Mutating a nanobody against a Burkholderiaceae glycoside hydrolase

A phenylalanine, set among leucines and acidic residues, marked the largely helical site on the target, a glycoside hydrolase family protein from Burkholderiaceae. All structures and binding changes came from computer prediction, with nothing measured at the bench.

Target sequence: MNITLLEAELRRDEGTKYSPYIDSTGNQTIGVGRNMKANPIPKDWTFPLTDAQVNQLLAEDIQTACASLDRFLPWATAR

Starting nanobody: QVQLVESGGGLVQAGGSLRLACIASGRTSSILAMAWFRQAPGKEREFVAAIKWNNDKTYYGESVKGRFTISRDNAKNTVYLQMNRLKPEDTAVYFCAAIVAGRNTGPPLEKFHFWGQGTQVTVSS

In silico complex, binder last:
Amino acid sequence: MNITLLEAELRRDEGTKYSPYIDSTGNQTIGVGRNMKANPIPKDWTFPLTDAQVNQLLAEDIQTACASLDRFLPWATAR
Amino acid sequence: QVQLVESGGGLVQAGGSLRLACIASGRTSSILAMAWFRQAPGKEREFVAAIKWNNDKTYYGESVKGRFTISRDNAKNTVYLQMNRLKPEDTAVYFCAAIVAGRNTGPPLEKFHFWGQGTQVTVSS
């Protein structure tokens, strides 16, 4: 998996935001599509976020998405 | 945004082998996993095998474990299904499917987002 290309594609599709906003589905969002209710950011962070903080959230979210497949794919094998 | 095309299907004798390929095109850098499913006439679609894109971890349906191997080409957006010791009950249309990353929060993670048109595999006795 090419992480750099994946991140570039996600930034193109989602945009990059340095302060909280409400996305098209009604979710409070920041960074590259981070849902703040589902995945809260550290309480001591202030806005606007730095590029380093946004990059950290994006890398974490990619890892989380890959890890969620460890639950879904075993479930799918019984189908 | 992702197109999947299967190939390699055909007629094979029981006990034989066949290798399927699935070529992904379009916005392929978002692929997180690819899988094979199959559907025999009058039956529900059945999971066959999957591979995670980040670490190549593989998953198999119980009926094919030990006989089928899923793999991918690192340099290509291609996934393979090597099918050994084929049985008449392996006869089905085989579909390639993909899970993609995205902030589109509508699709749940328990869903394959893109599907190929399928390739027929027929195993005769």

Numbering runs sequentially along each chain, without an antibody numbering scheme. Each trial mutated the template, the best nanobody so far. Mutated residues belong to the nanobody, and the partners they contact belong to the target.

Trial 1. W53R/R103K changed Trp53 in CDR2, which lay against the target's Met1, and Arg103 in CDR3, which touched Glu14 and made a backbone hydrogen bond with it. The pair was strongly disfavored by the calculation. No reliable binding arrangement emerged, so neither mutation could be singled out.

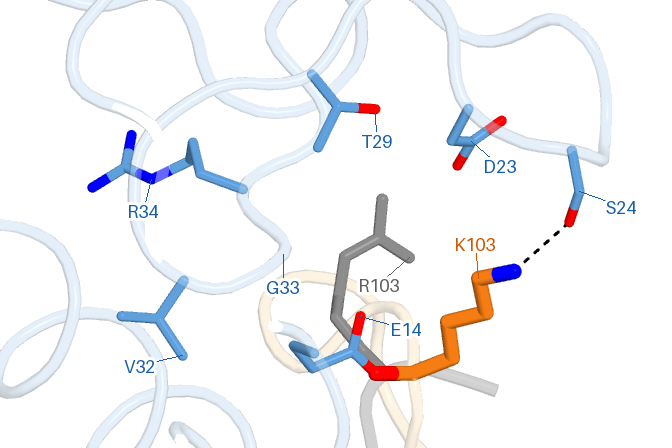
R103K near target Glu14 and Val32, with the old side chain gray, the new one orange and target residues blue. Only one of the repeated predictions is pictured each time, with dashes for its possible hydrogen bonds; the text follows the consensus of the predictions, so the two can differ.

Trial 2. R27H/Y59I replaced CDR1's Arg27, salt-bridged to the target's Glu9 and Asp13, and CDR2's Tyr59, which rested on Leu73 and Pro74. Predicted binding was far worse, and the nanobody could not be placed with confidence. Losing the positive charge, the tyrosine ring or both may have been responsible.

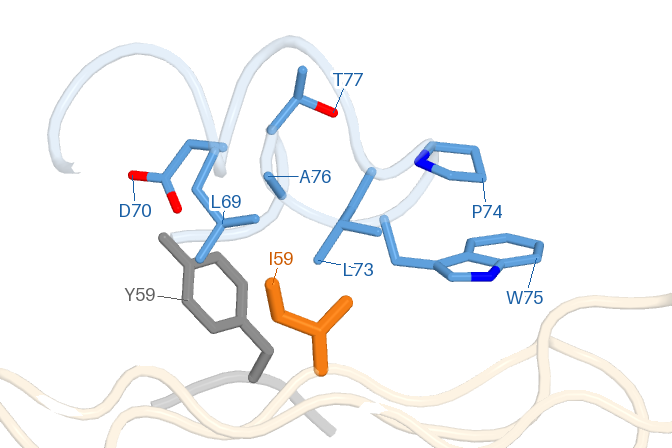
Y59I with target Asp70, Leu73 and Pro74.

Trial 3. Y59D/F112H altered the same tyrosine along with Phe112 in CDR3, which contacted the target's Phe72. The modelled interaction got weaker. Asp59 only grazed Leu73, His112 found no lasting partner, and the nanobody shifted toward Trp75. These more polar side chains probably suited the hydrophobic patch poorly.

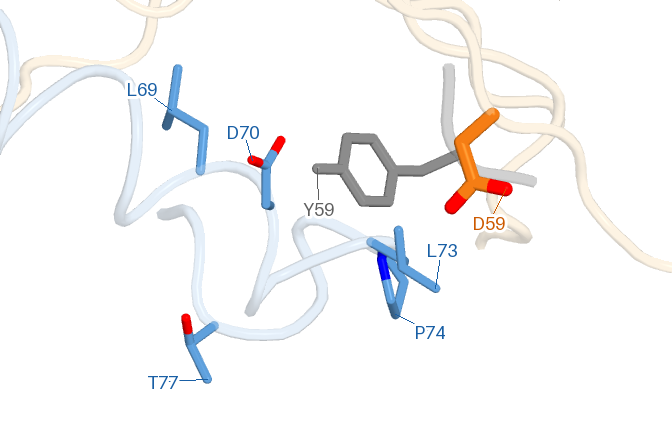
Y59D with target Asp70, Leu73 and Pro74.

Trial 4. S30T added a methyl group to a CDR1 serine that hydrogen-bonded to the target's Glu9. It came out ahead in the prediction and became the template. Thr30 nestled against Leu6 and Glu9, suggesting that the extra nonpolar contact outweighed the lost hydrogen bond.

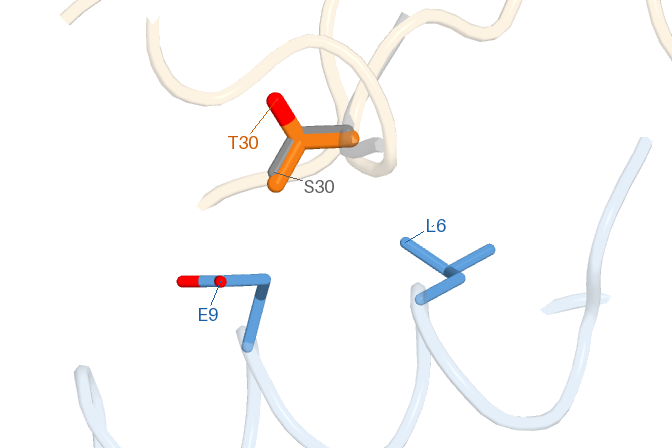
S30T with target Leu6 and Glu9.

Trial 5. Y59K/I99Q changed Tyr59, now also hydrogen-bonded to the target's Asp70, and CDR3's Ile99, which sat against Leu69 and Phe72. This variant fell far behind in the prediction and had no dependable placement. Burying polar groups against this hydrophobic surface was probably costly.

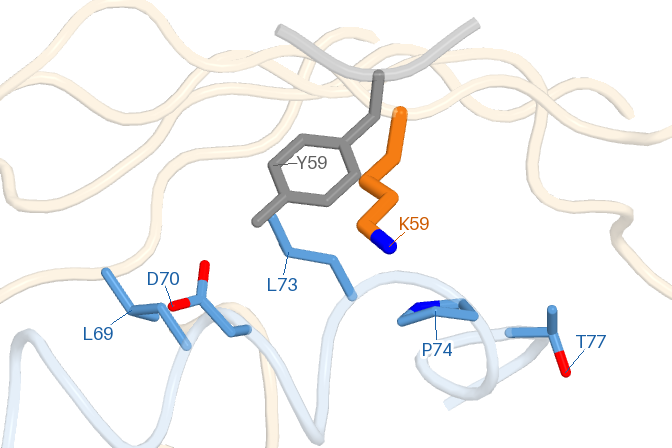
Y59K with target Leu69, Asp70 and Leu73.

Trial 6. Y59F removed only the hydroxyl from the tyrosine that touched the target's Asp70, Leu73 and Pro74. Predicted binding was about the same, and the template was retained. Phe59 kept the Leu73 and Pro74 contacts, while the nanobody's Lys57 gained a salt bridge to Asp70. The ring appeared to matter more than its hydroxyl.

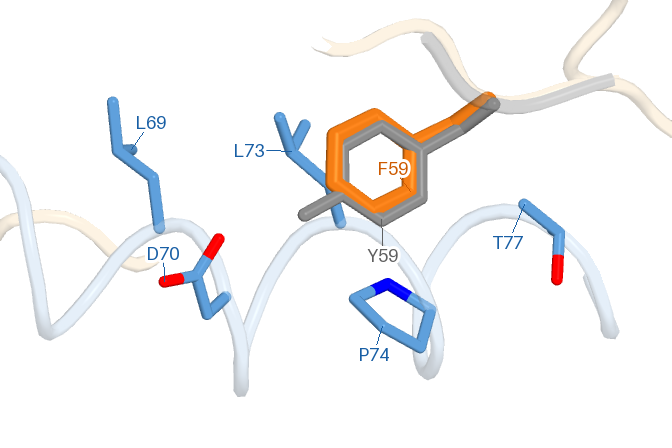
Y59F with target Asp70, Leu73 and Pro74.

Trial 7. S29F enlarged a CDR1 serine lying against the target's Leu5. The calculation disfavored it. Phe29 reached both Leu5 and Glu9, but the nanobody's framework Phe47 lost its backbone hydrogen bond to the target's Arg79. The bulk may have disturbed the wider fit.

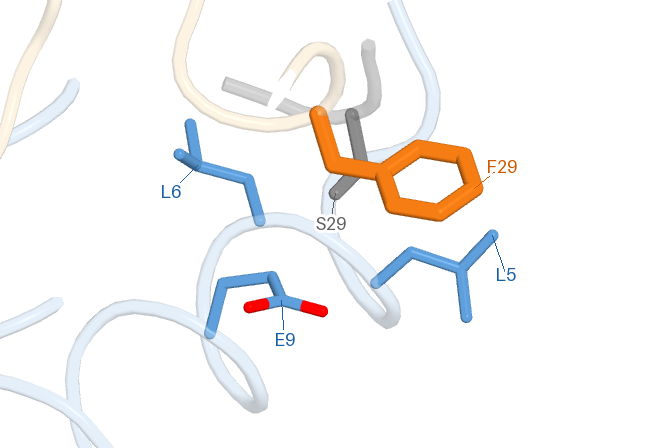
S29F with target Leu5, Leu6 and Glu9.

Trial 8. L32I/L109R changed CDR1's Leu32, which brushed the target's Met1, Leu6, Ala65, Cys66 and Leu69, and CDR3's Leu109, which had no consistent partner. The prediction hardly moved, and neither was kept. Ile32 settled against Ala65, Cys66 and Leu69, and Arg109 skimmed Phe72, but losses elsewhere, including the Arg79 hydrogen bond, may have offset these gains.

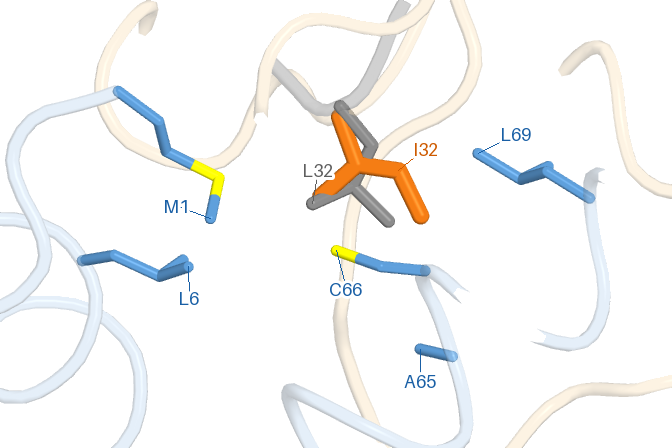
L32I with target Ala65, Cys66 and Leu69.

Trial 9. N104D put a negative charge on a CDR3 residue that made a backbone hydrogen bond with the target's Glu14. The modelled interaction was essentially unchanged, so the template stood. Asp104 had no persistent contact, implying that the bond had contributed little.

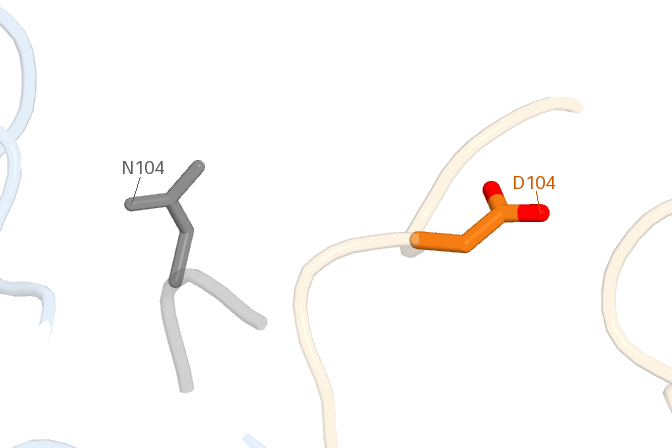
N104D, with the old nanobody overlaid on the new pose and no target residue close enough to draw.

Trial 10. M34S/T105L replaced Met34 in CDR1, which had no regular target contact, and Thr105 in CDR3, which touched the target's Leu10. The pair was predicted to bind better and entered the template. Leu105 spanned Leu10, Asp61 and Ile62, while Ser34 remained out of contact. Broader hydrophobic coverage was a plausible cause, although Ser34 could have acted indirectly.

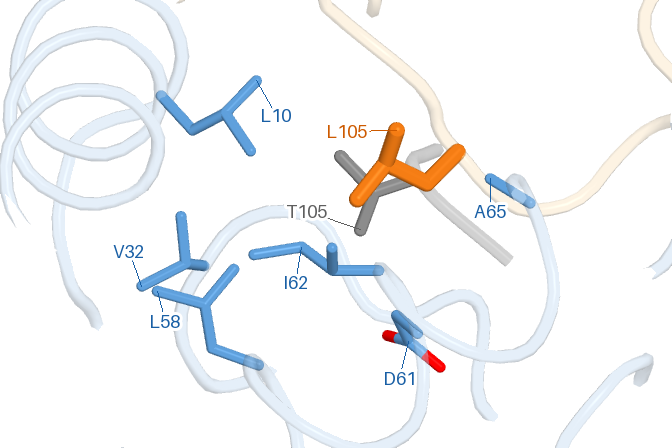
T105L with target Leu10, Asp61 and Ile62.

Trial 11. N54G/Y59N stripped the side chain from CDR2's Asn54, which met the target's Met1 and Cys66, and shortened Tyr59, the partner of Asp70, Leu73 and Pro74. The modelled interaction got much weaker, with no credible pose. Like every earlier variant lacking the ring at 59, this one carried a second mutation, leaving the cause uncertain.

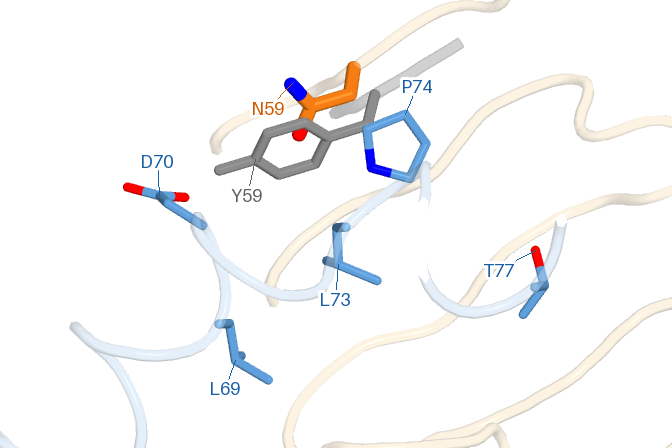
Y59N with target Asp70, Leu73 and Pro74.

Trial 12. L105R/E110Y exchanged Leu105, on the target's Leu10, Asp61 and Ile62, and CDR3's Glu110, at the fringe of Phe72. The variant drew level in the prediction and was not adopted. Arg105 merely brushed Glu14, whereas Tyr110 lay against Ser68 and Phe72 and hydrogen-bonded to Ser68. A loss and a gain may have cancelled.

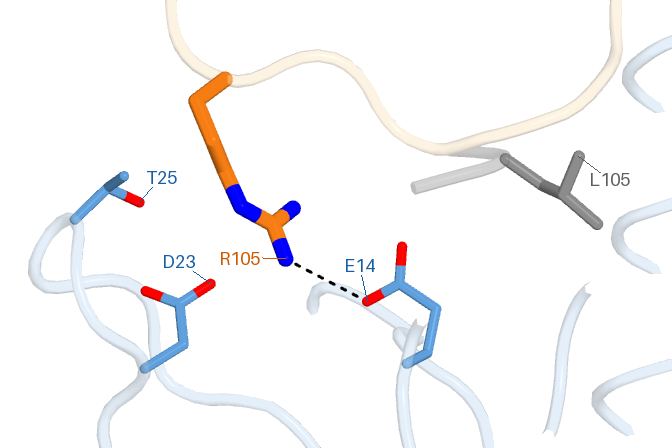
L105R near target Glu14, Asp23 and Thr25, with the old nanobody overlaid on the new pose.

Trial 13. I31W placed a large ring in CDR1, where isoleucine made glancing contact with the target's Met1. It was predicted to bind worse. Trp31 reached Met1 no better, and contacts elsewhere were both gained and lost, so the cause was unclear.

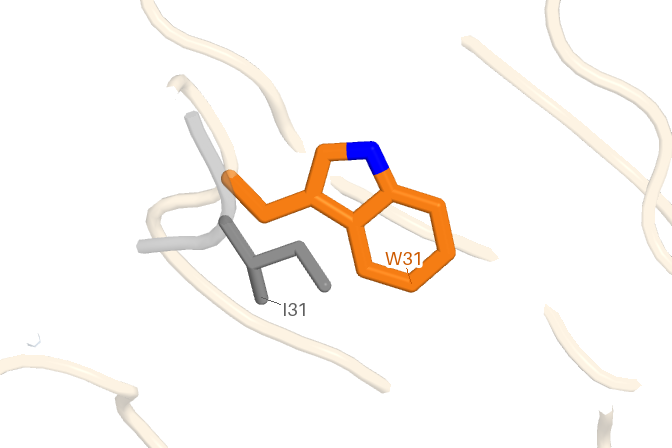
I31W, with no target residue close enough to draw.

Trial 14. G102T gave a side chain to a CDR3 glycine in faint contact with the target's Leu10 and Glu14. The calculation showed no real preference, and glycine stayed. Thr102 only grazed Leu10, apparently adding little useful surface.

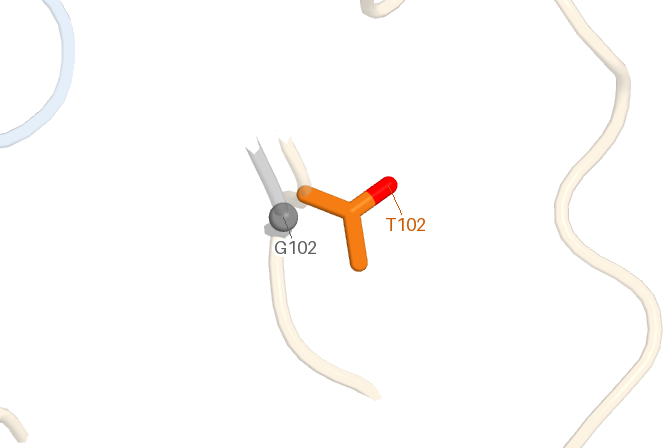
G102T, with no target residue close enough to draw.

Trial 15. A101M/G102Y enlarged that glycine and its neighbor Ala101, which lightly touched the target's Leu6 and Leu10. The calculation favored the pair, which joined the template. Met101 fitted among Leu6, Leu10, Ile62 and Ala65, while Tyr102 skimmed Leu10 and Asp13. The nanobody's Asn104 gained hydrogen bonds to the target's Asp61 and Val32 backbone, as Leu105 left Asp61 and Ile62. Filling the hydrophobic cluster probably helped, though neither mutation was tested alone.

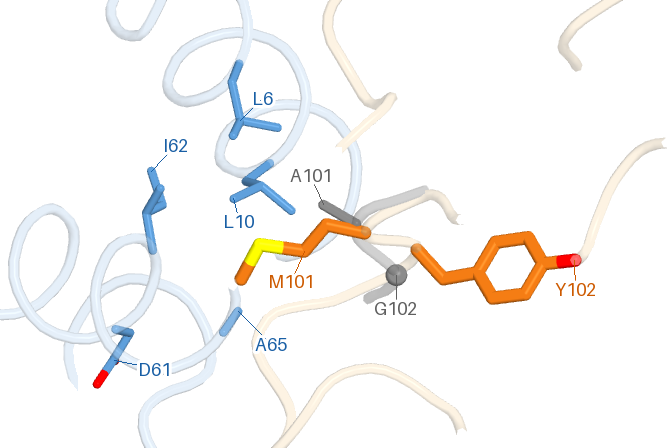
A101M/G102Y with target Leu6, Leu10, Ile62 and Ala65.

Trial 16. N54Y enlarged the CDR2 asparagine beside the target's Met1 and Cys66. It came out behind in the prediction. Tyr54 added contact with Ile3 and a hydrogen bond to Gln63, but the nanobody's Ala50 lost the target's Leu73, and its Lys57 lost the salt bridge to Asp70. The ring may have displaced the loop.

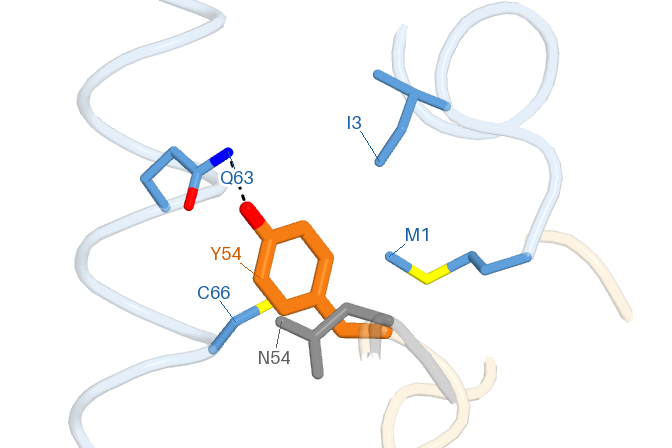
N54Y with target Met1, Ile3, Gln63 and Cys66.

Trial 17. M101L/F112I substituted branched side chains for Met101, among the target's Leu6, Leu10, Ile62 and Ala65, and Phe112, against Phe72. Predicted binding worsened. Leu101 kept only Leu10 and Ala65, and Ile112 scarcely reached Phe72. Both remained hydrophobic, so reach and shape probably mattered.

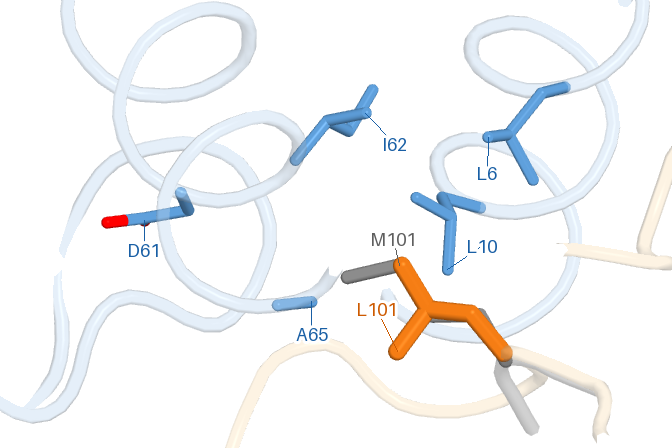
M101L with target Leu6, Leu10, Ile62 and Ala65.

Trial 18. S29L/E110L introduced leucines at Ser29, against the target's Leu5, and Glu110, now against Phe72. The modelled interaction weakened. Leu110 covered Ser68, Leu69 and Phe72, and Leu29 still touched Leu5, but the nanobody's Leu32 and Lys52 lost the target's Ala65 and Leu73, respectively. As in trial 7, bulk at 29 may have been unwelcome.

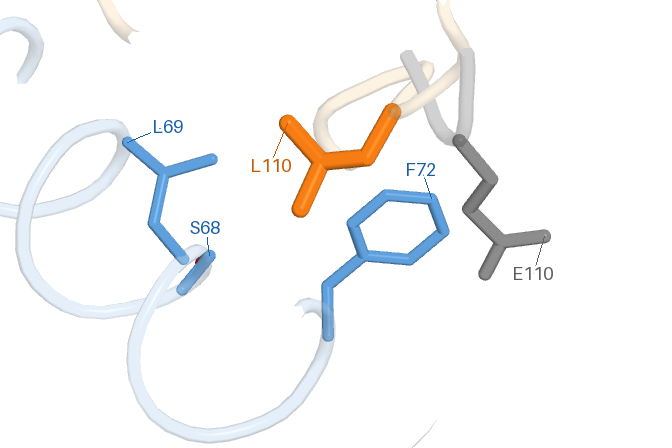
E110L with target Ser68, Leu69 and Phe72.

The best design came from trial 15 and carried S30T/M34S/A101M/G102Y/T105L. It was predicted to bind far better than the starting nanobody, with moderate confidence in the modelled interface.

Final nanobody: QVQLVESGGGLVQAGGSLRLACIASGRTSTILASAWFRQAPGKEREFVAAIKWNNDKTYYGESVKGRFTISRDNAKNTVYLQMNRLKPEDTAVYFCAAIVMYRNLGPPLEKFHFWGQGTQVTVSS

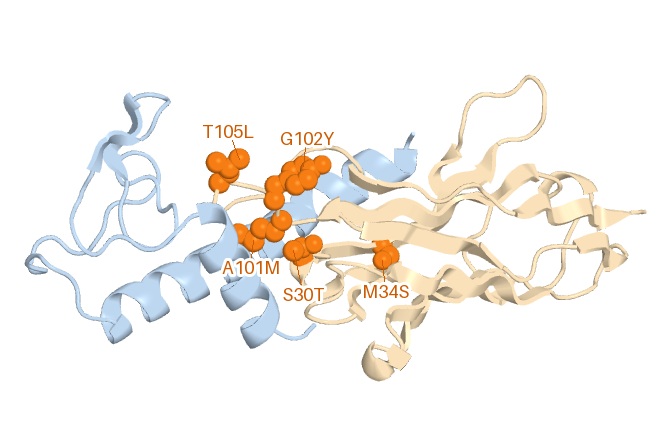
The final complex, with the target pale blue, the nanobody pale orange and side chains differing from the start as orange spheres.

The predictions favored covering two hydrophobic patches on the target. At Leu69, Phe72, Leu73 and Pro74, they preferred nanobody residues with aromatic rings at 59 and 112 and a nonpolar side chain at 99. At Leu6, Leu10, Ile62 and Ala65, they preferred threonine at 30 and the long, flexible methionine at 101. The evidence for 59, 99, 101 and 112 rested mostly on paired mutations. Around these patches, the nanobody's Arg27 paired with the target's Glu9 and Asp13, and its Lys52 and Lys57 with Asp70, suggesting a place for positive charge, although this was never tested alone. The calculations argued against polar replacements over the Phe72 patch and against large rings at nanobody positions 29, 31 and 54, even where those rings added local contacts.